Substitutions in a nanobody designed against enamine/imine deaminase

The starting design is a 121-residue nanobody that sets all three CDR loops against enamine/imine deaminase, covering a strand near the target's N terminus, the neighbouring loops and one side of a helix. Every structure and outcome here is computed rather than measured, so real binding may differ.

Target sequence: MSQSDIQKYNTNEVMSAVTVFNHTVYLSGQVPNNTSLDIEGQTKEVLAKIDELLALANTDKSRLLSASLFIKNLDDFKTVNAIWIDWMQGHQTPSRATIQADLVNPDWLIEIAVIAAEK

Starting nanobody: QVQLVETGGGLVQPGGSLRLSCTASGFNLSIYEMNWVRQAPGKGLEWLSSIFFMFGDPTYADSVKGRFTISRDNAKNTLYLQMNSLQPDDTAVYFCARSIFIGNKEYFDYWGQGTQVTVSS

Here is the predicted structure of the unmutated complex.
Amino acid sequence: MSQSDIQKYNTNEVMSAVTVFNHTVYLSGQVPNNTSLDIEGQTKEVLAKIDELLALANTDKSRLLSASLFIKNLDDFKTVNAIWIDWMQGHQTPSRATIQADLVNPDWLIEIAVIAAEK
Amino acid sequence: QVQLVETGGGLVQPGGSLRLSCTASGFNLSIYEMNWVRQAPGKGLEWLSSIFFMFGDPTYADSVKGRFTISRDNAKNTLYLQMNSLQPDDTAVYFCARSIFIGNKEYFDYWGQGTQVTVSS
Repeated sequence: MSQSDIQKYNTNEVMSAVTVFNHTVYLSGQVPNNTSLDIEGQTKEVLAKIDELLALANTDKSRLLSASLFIKNLDDFKTVNAIWIDWMQGHQTPSRATIQADLVNPDWLIEIAVIAAEK
Repeated sequence: QVQLVETGGGLVQPGGSLRLSCTASGFNLSIYEMNWVRQAPGKGLEWLSSIFFMFGDPTYADSVKGRFTISRDNAKNTLYLQMNSLQPDDTAVYFCARSIFIGNKEYFDYWGQGTQVTVSS
């Protein structure tokens, strides 16, 4: 267990993919794997990565508290929302913010950062 | 369901090159540190190289630095090892392995079955 009451999973020199403190799980922002995909494909990849990291921390999307969505193109907002709604199907939605931003890699159409509660 | 499968091994002459592949299933390779490790006949395991997601340069053992290059294709969920200037001492079974970090401790939690590389004239 963590020696400082902060637990971290998959840490490198720059970031930790998952950080847990005070029953709260923080994920690093997730970006697509395959940047040749359209917004639908990239969004689904990002959400799948979020599912896997939440599971690494023994929680899941039913425990989401907050989500920050960063999209490159405002025209994609409706498509992203449709995919998000389907992904959250049957769960209470978190607090959410969505903004337009250029991302660190210009081929990334979306990045999502989430905070969840422990189970 | 987590599986790692290495391919691309074989017989090569000294000075030759091979490219090993490691295909992952059951998890997203891109959110973990991935490693190449080898075991020469009658020897222990030797870590060779690691690659992590997003930022940070790959790392290499001194024995392979400059000759081997680790890379990955996140879209194909596949890890690679390009091996150049191979010598007989590089003869080994080559494994890919996933690591997780819990705190500051690294754990190699899943391994492939390995692929044989033999360097001889």

Numbering is sequential along each chain and follows no antibody scheme. In CDR1, I31 lies against target helix residues K49, E52 and L53, while N28, S30 and Y32 supply hydrogen bonds to target N33 and E52. CDR2 presents a hydrophobic run, F52 through F55, to the surface around target M15. CDR3 pairs backbone to backbone with target K8 and N10, and framework residues N74 and A75 rest against target N33 and N34. Each candidate is made from the template, meaning the best design so far, and compared with it.

1. I102Q puts a polar amide in place of a CDR3 isoleucine that lies against target Y9. This candidate is far less likely to bind, by the model. It cannot be placed reliably on the target, so its contacts are unknown, but the tyrosine ring probably needs a hydrophobic partner.

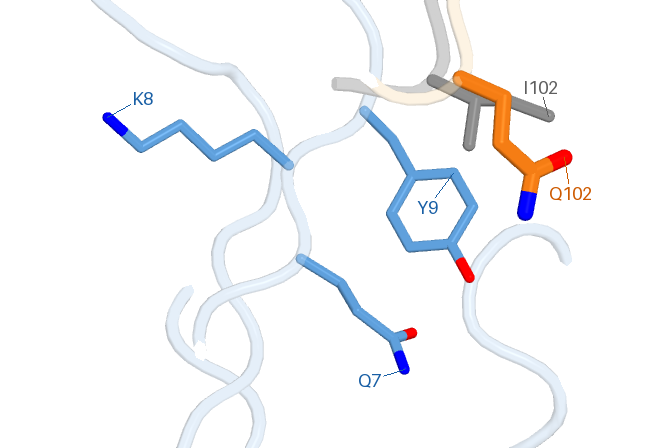
The I102Q site, with the old side chain in gray, the new one in orange and target Q7, K8 and Y9 in blue. In every panel, a dashed line is a polar contact in that particular model; the text counts only contacts that most of the models share.

2. F27L trades a CDR1 phenylalanine, which only grazes target E52, for leucine. Predicted binding weakens sharply, and no dependable pose emerges. So slight a contact does not explain the loss. An aromatic residue here often braces CDR1 against the body of a nanobody, and leucine may fill that space poorly.

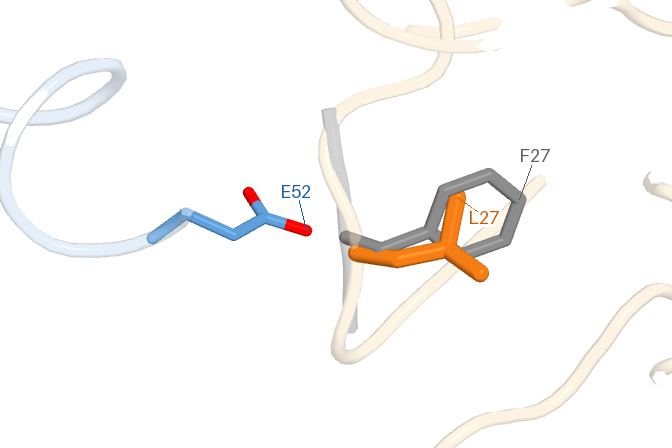
F27L in the binder, shown beside target E52.

3. I31M replaces the CDR1 isoleucine that leans on target K49, E52 and L53 and hydrogen-bonds through its backbone to target N10. The modelled interface deteriorates severely, leaving the nanobody's position uncertain. Methionine is still hydrophobic, so its longer, more flexible chain may simply be the wrong shape for this face of the helix.

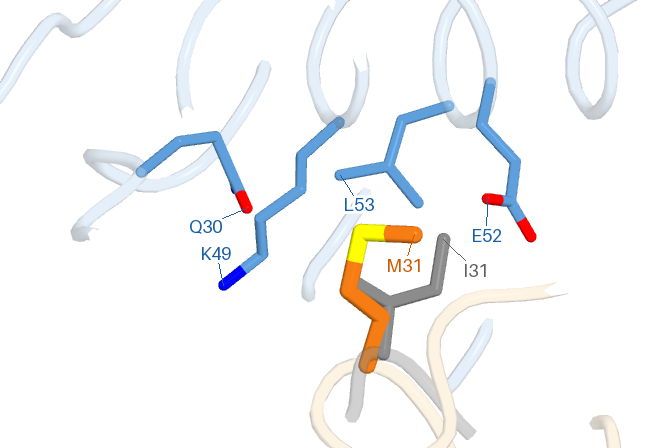
I31M with target Q30, K49, E52 and L53.

4. S30G removes the CDR1 hydroxyl that hydrogen-bonds to target N33. The substitution is predicted to diminish binding. Glycine only brushes target N33 and K49, and binder A75 loses its contact with target N34. The serine bond plausibly holds this edge of the interface in place, and glycine may also loosen the loop.

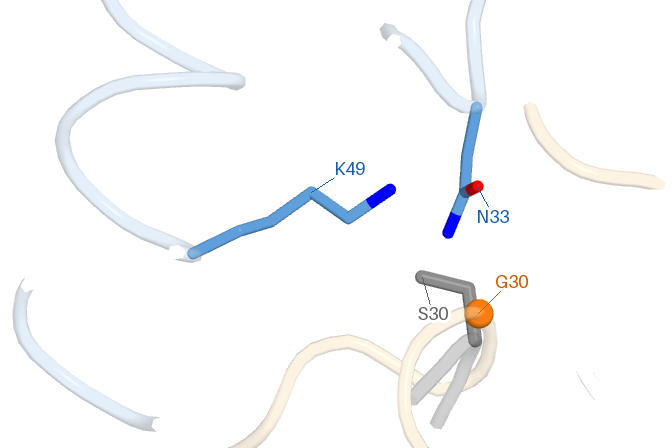
S30G alongside target N33 and K49.

5. S30R exchanges the same serine, the partner of target N33, for a long, positively charged arginine. The candidate is predicted to bind much more weakly. There is no trustworthy pose to inspect, but arginine probably gives up the short hydrogen bond and crowds the space between the target's loop and helix.

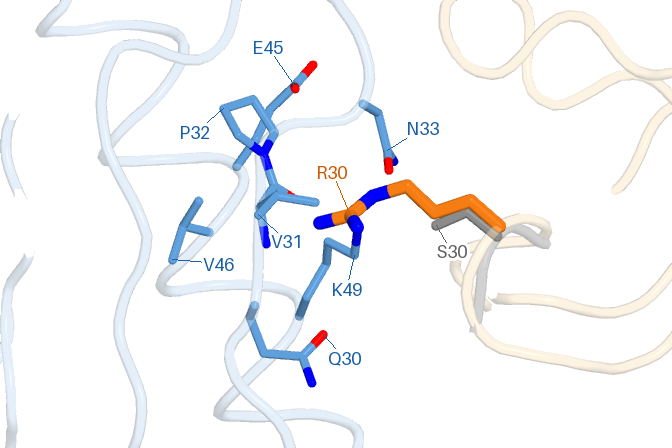
S30R laid onto the template's pose, with target Q30, V31, P32, N33, E45, V46 and K49.

6. M54F introduces a ring where a CDR2 methionine touches target M15 and W108. Predicted binding is about the same, and the template keeps methionine. The phenylalanine retains target M15 and meets V31 instead of W108, while binder F53 loses its own contact with target M15. This looks like an even exchange of hydrophobic contacts.

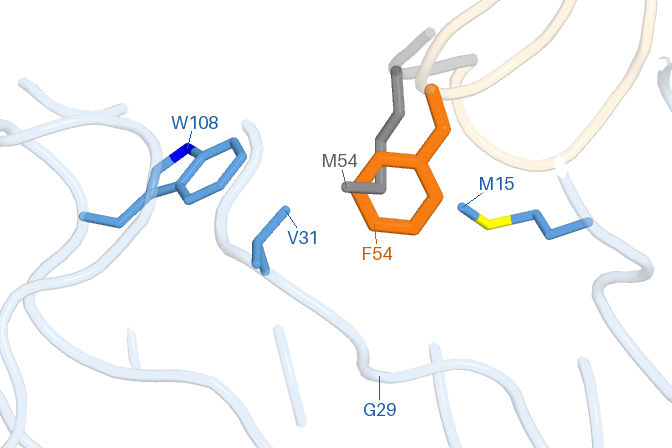
M54F among target M15, G29, V31 and W108.

7. G103V adds a side chain to the CDR3 glycine whose backbone pairs with that of target K8. This is predicted to destabilize the complex greatly, and the model finds no convincing placement. Valine branches at its beta carbon, right beside the main chain, and may obstruct the local conformation that the pairing requires.

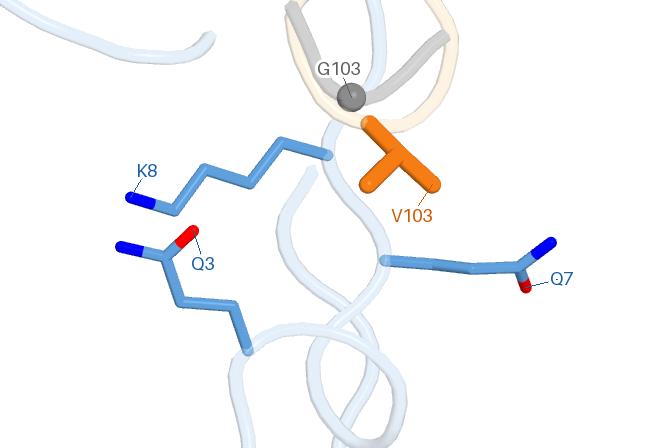
G103V near target Q3, Q7 and K8.

8. M54I places isoleucine at the CDR2 position that contacts target M15 and W108. By the model, binding becomes far less likely, with no well-defined arrangement of the two proteins. Since phenylalanine is tolerated, hydrophobicity alone seems insufficient: the shorter, beta-branched isoleucine may lack the reach or may strain the loop.

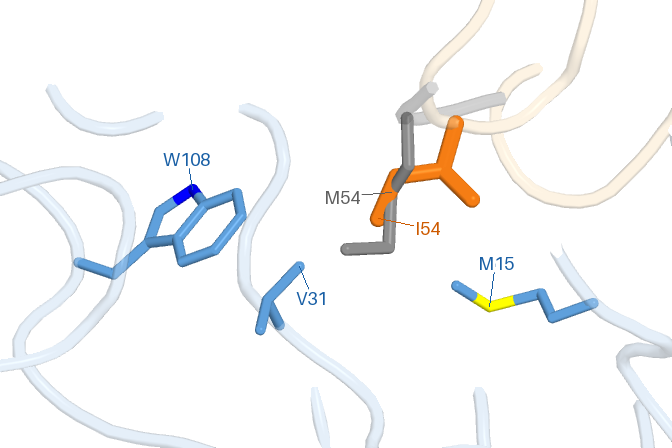
M54I with target M15, V31 and W108.

9. F53M swaps the CDR2 ring resting on target M15 and A17 for a flexible thioether chain. Weaker binding is predicted. The pose is too uncertain to assign contacts, though a broad, rigid ring would be expected to cover this patch better than methionine does.

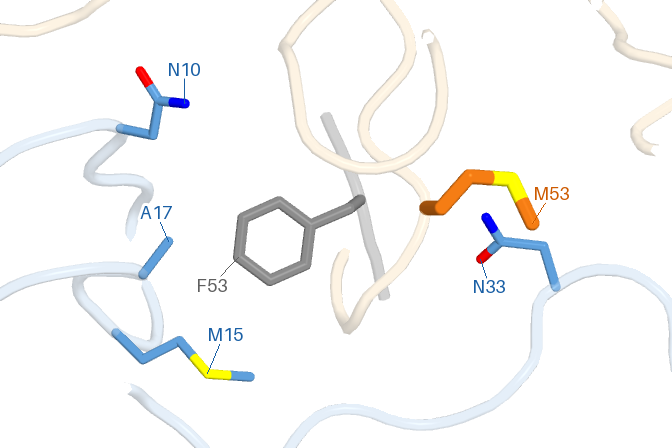
F53M shown with target N10, M15, A17 and N33.

10. F101Q changes a CDR3 residue that lies against target N10 and holds it through backbone hydrogen bonds. The modelled interface improves, and this candidate becomes the template. Glutamine preserves those bonds and adds one from its side chain to the backbone of target T11. Binder I102 also gains contact with target Q7, and binder M54 loses target M15 while picking up V31. An amide probably suits this polar stretch better than a phenyl ring.

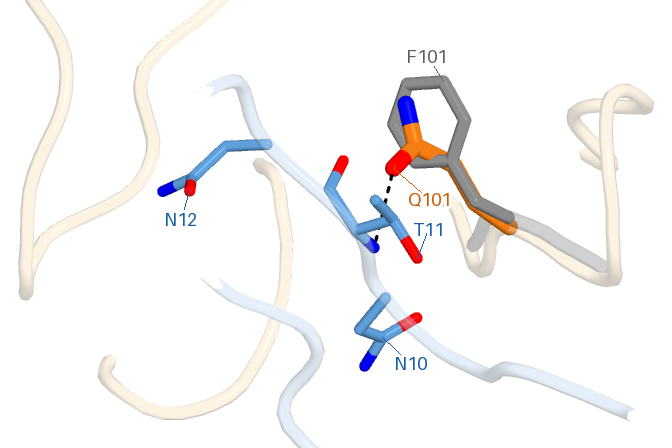
F101Q beside target N10, T11 and N12.

11. I31L, made on the template carrying F101Q, moves the branch point of the side chain facing target K49, E52 and L53. The candidate is predicted to bind more tightly, so the template is now I31L+F101Q. Leucine keeps the same partners, including the backbone bond to target N10. The gains appear in CDR2, where F53 adds target N10 and T11 and M54 regains target M15. Leucine may keep a compact fit that methionine lacks while letting the adjacent loop settle closer.

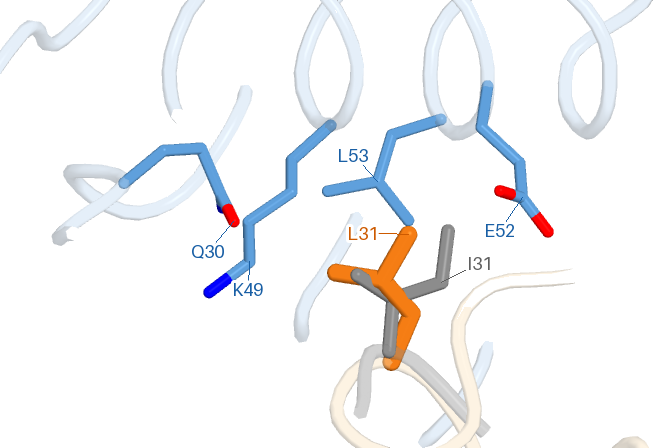
I31L with target Q30, K49, E52 and L53.

12. F53R replaces a ring that now touches target N10, T11, N12, M15, S16 and A17. The substitution is predicted to destabilize the complex. Arginine hydrogen-bonds to the backbone of target N10 and M15, but its packing narrows to M15 and A17, and binder M54 trades target M15 for W108. The new bonds apparently cannot repay the loss of broad aromatic contact, consistent with F53M.

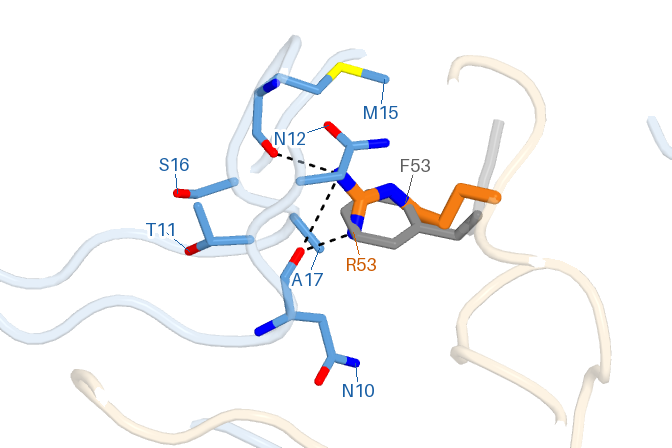
F53R amid target N10, T11, N12, M15, S16 and A17.

13. G103N puts asparagine at the glycine whose backbone now bonds to both target Q7 and K8. The likelihood of binding is essentially unchanged in the model, and glycine stays. Asparagine maintains the backbone pairing with target K8, adds a side-chain bond to that backbone and rests against Q7. It readily adopts conformations otherwise favored by glycine, which may explain why it is tolerated where valine was not.

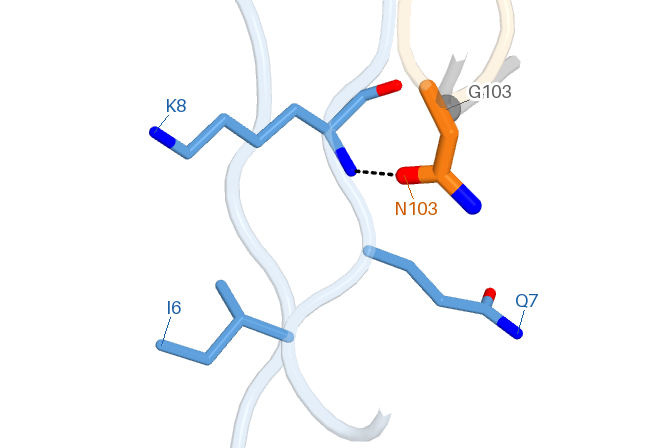
G103N next to target I6, Q7 and K8.

14. Y32F deletes the hydroxyl from a CDR1 tyrosine that both touches and hydrogen-bonds to target E52. The modelled interface deteriorates. The remaining ring makes only glancing contact with target N10 and E52, and binder N28 switches its side-chain bond from target N33 to E52. Because only the hydroxyl differs, its bond to the carboxylate is probably what makes tyrosine valuable here.

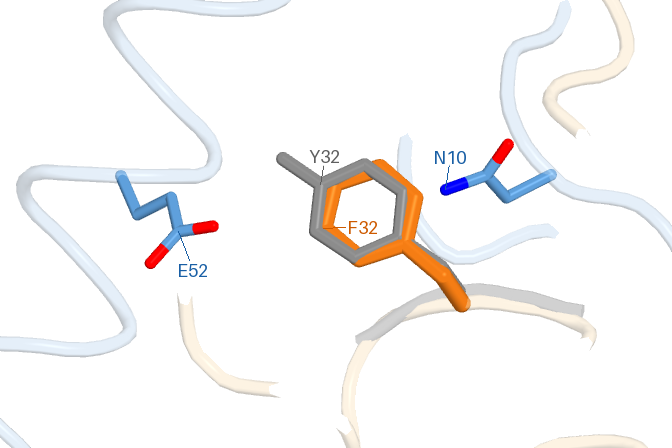
Y32F with target N10 and E52.

15. D57G removes a CDR2 aspartate that has no consistent contact with the target. Predicted affinity holds level, and the substitution is not carried forward. The glycine backbone bonds to target E13, the backbone of binder M54 bonds to target N12, and binder F55 reaches target V104. These additions bring no net benefit, perhaps because a more flexible loop costs more to order.

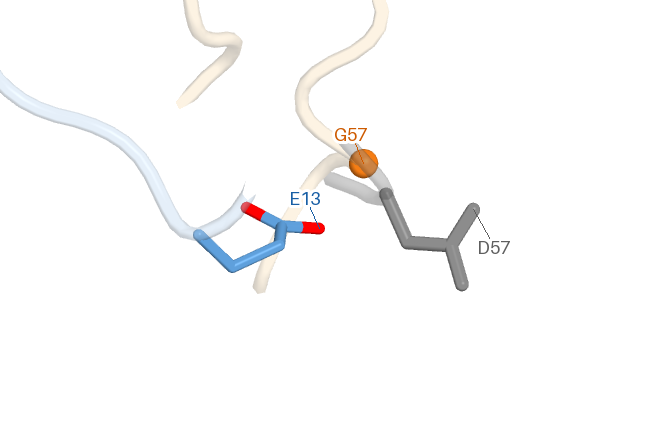
D57G shown near target E13.

16. F52L substitutes leucine for the CDR2 phenylalanine lying against target N12. The candidate is about as likely to bind as the template, by the model, and phenylalanine is retained. Leucine touches the same asparagine, suggesting that this contact needs some bulk but no aromatic ring.

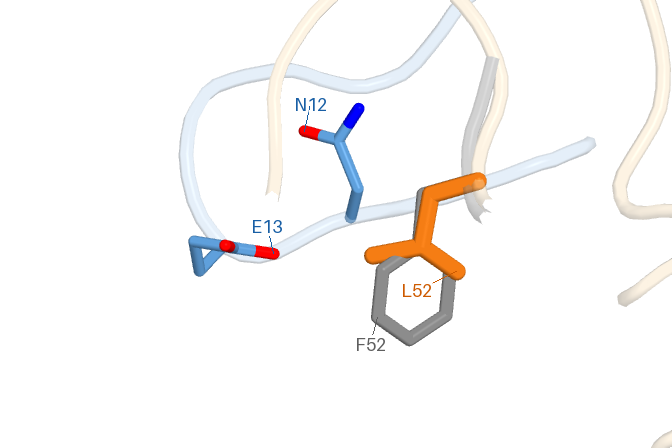
F52L beside target N12 and E13.

17. I100S puts a small polar residue in place of a CDR3 isoleucine that only skims target N10 and L56. It is predicted to diminish binding severely. Serine makes no lasting contact, binder Q101 loses a backbone bond to target N10, and binder G103 no longer pairs with target K8. The isoleucine likely supports the shape of CDR3, positioning its neighbours to bond.

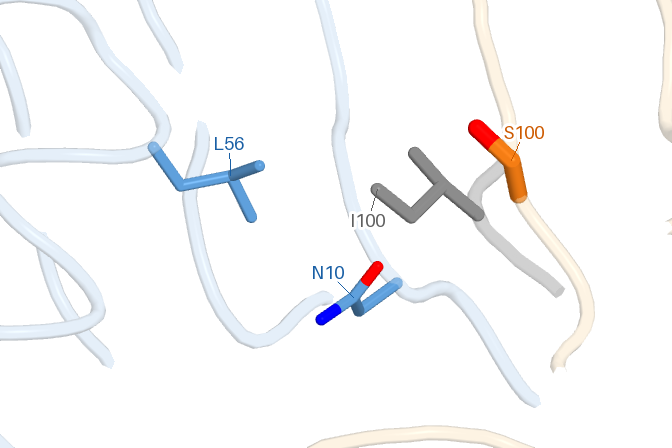
I100S with target N10 and L56.

18. G103Y installs a large aromatic side chain at the glycine that bonds to target Q7 and K8. The model predicts weaker binding. Tyrosine lies against target Q7 and hydrogen-bonds to it, but the backbone pairing with K8 is gone. Taken with valine and asparagine, this suggests that a side chain is acceptable here only if that pairing survives.

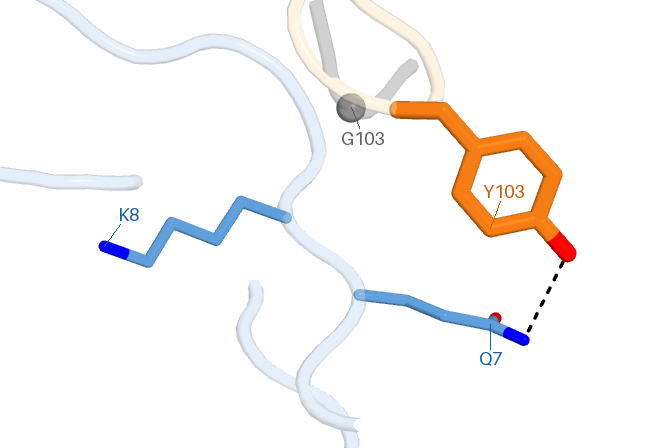
G103Y alongside target Q7 and K8.

19. F55N replaces a CDR2 phenylalanine that covers target V14 and M15 and bonds through its backbone to target N12. The predicted stability of the complex hardly moves, and the template stands. Asparagine keeps only a marginal contact with target V14. The contacts do not explain why losing so much costs so little.

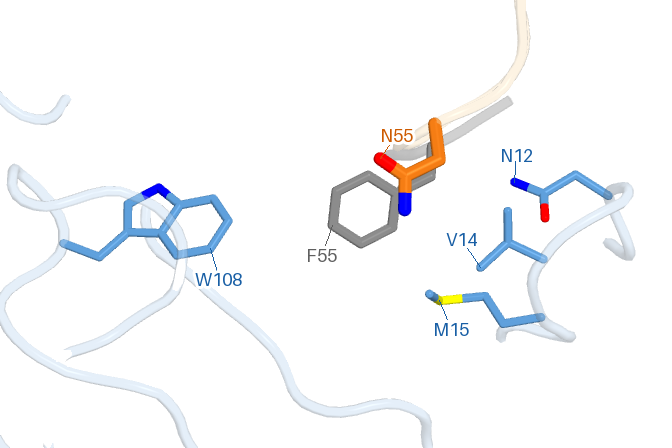
F55N with target N12, V14, M15 and W108.

The best design overall is I31L+F101Q. By the model it is far more likely to bind than the starting nanobody, although its predicted interface is only moderately certain. The bond from binder Q101 to target T11, seen when glutamine is introduced, is not among the final contacts, so it may not be the whole reason for that gain.

Final nanobody: QVQLVETGGGLVQPGGSLRLSCTASGFNLSLYEMNWVRQAPGKGLEWLSSIFFMFGDPTYADSVKGRFTISRDNAKNTLYLQMNSLQPDDTAVYFCARSIQIGNKEYFDYWGQGTQVTVSS

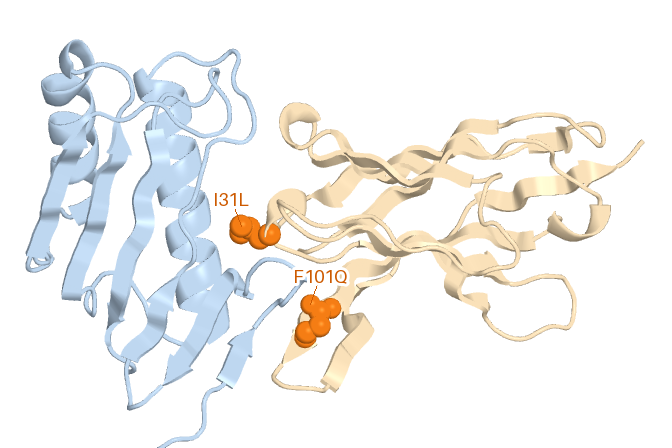
The whole final complex, with the target in pale blue, the binder in pale orange and the I31L+F101Q side chains as orange spheres.

At the target's helix and the nearby N33, the predictions favor a precisely fitted CDR1. Binder position 31 does best with leucine against target K49, E52 and L53, followed by isoleucine, with methionine far behind. Serine at 30 and tyrosine at 32 supply hydroxyls for target N33 and E52, and both are worth keeping.

Around target M15, the model prefers phenylalanine at binder position 53 over methionine or arginine, and a hydrophobic residue with reach at 54, either methionine or phenylalanine. Binder positions 52, 55 and 57 are more forgiving, each accepting the one replacement tried. Along target Q7 to N10, the predictions favor a CDR3 that preserves its backbone pairing, with glutamine at 101, hydrophobic isoleucine at 102, and glycine or asparagine at 103.

The changes to avoid, by these predictions, are beta-branched residues at binder positions 54 and 103, bulky ones at 30 and 103, and the trimming of binder F27 or I100, which hardly contact the target but probably hold the binding loops in shape.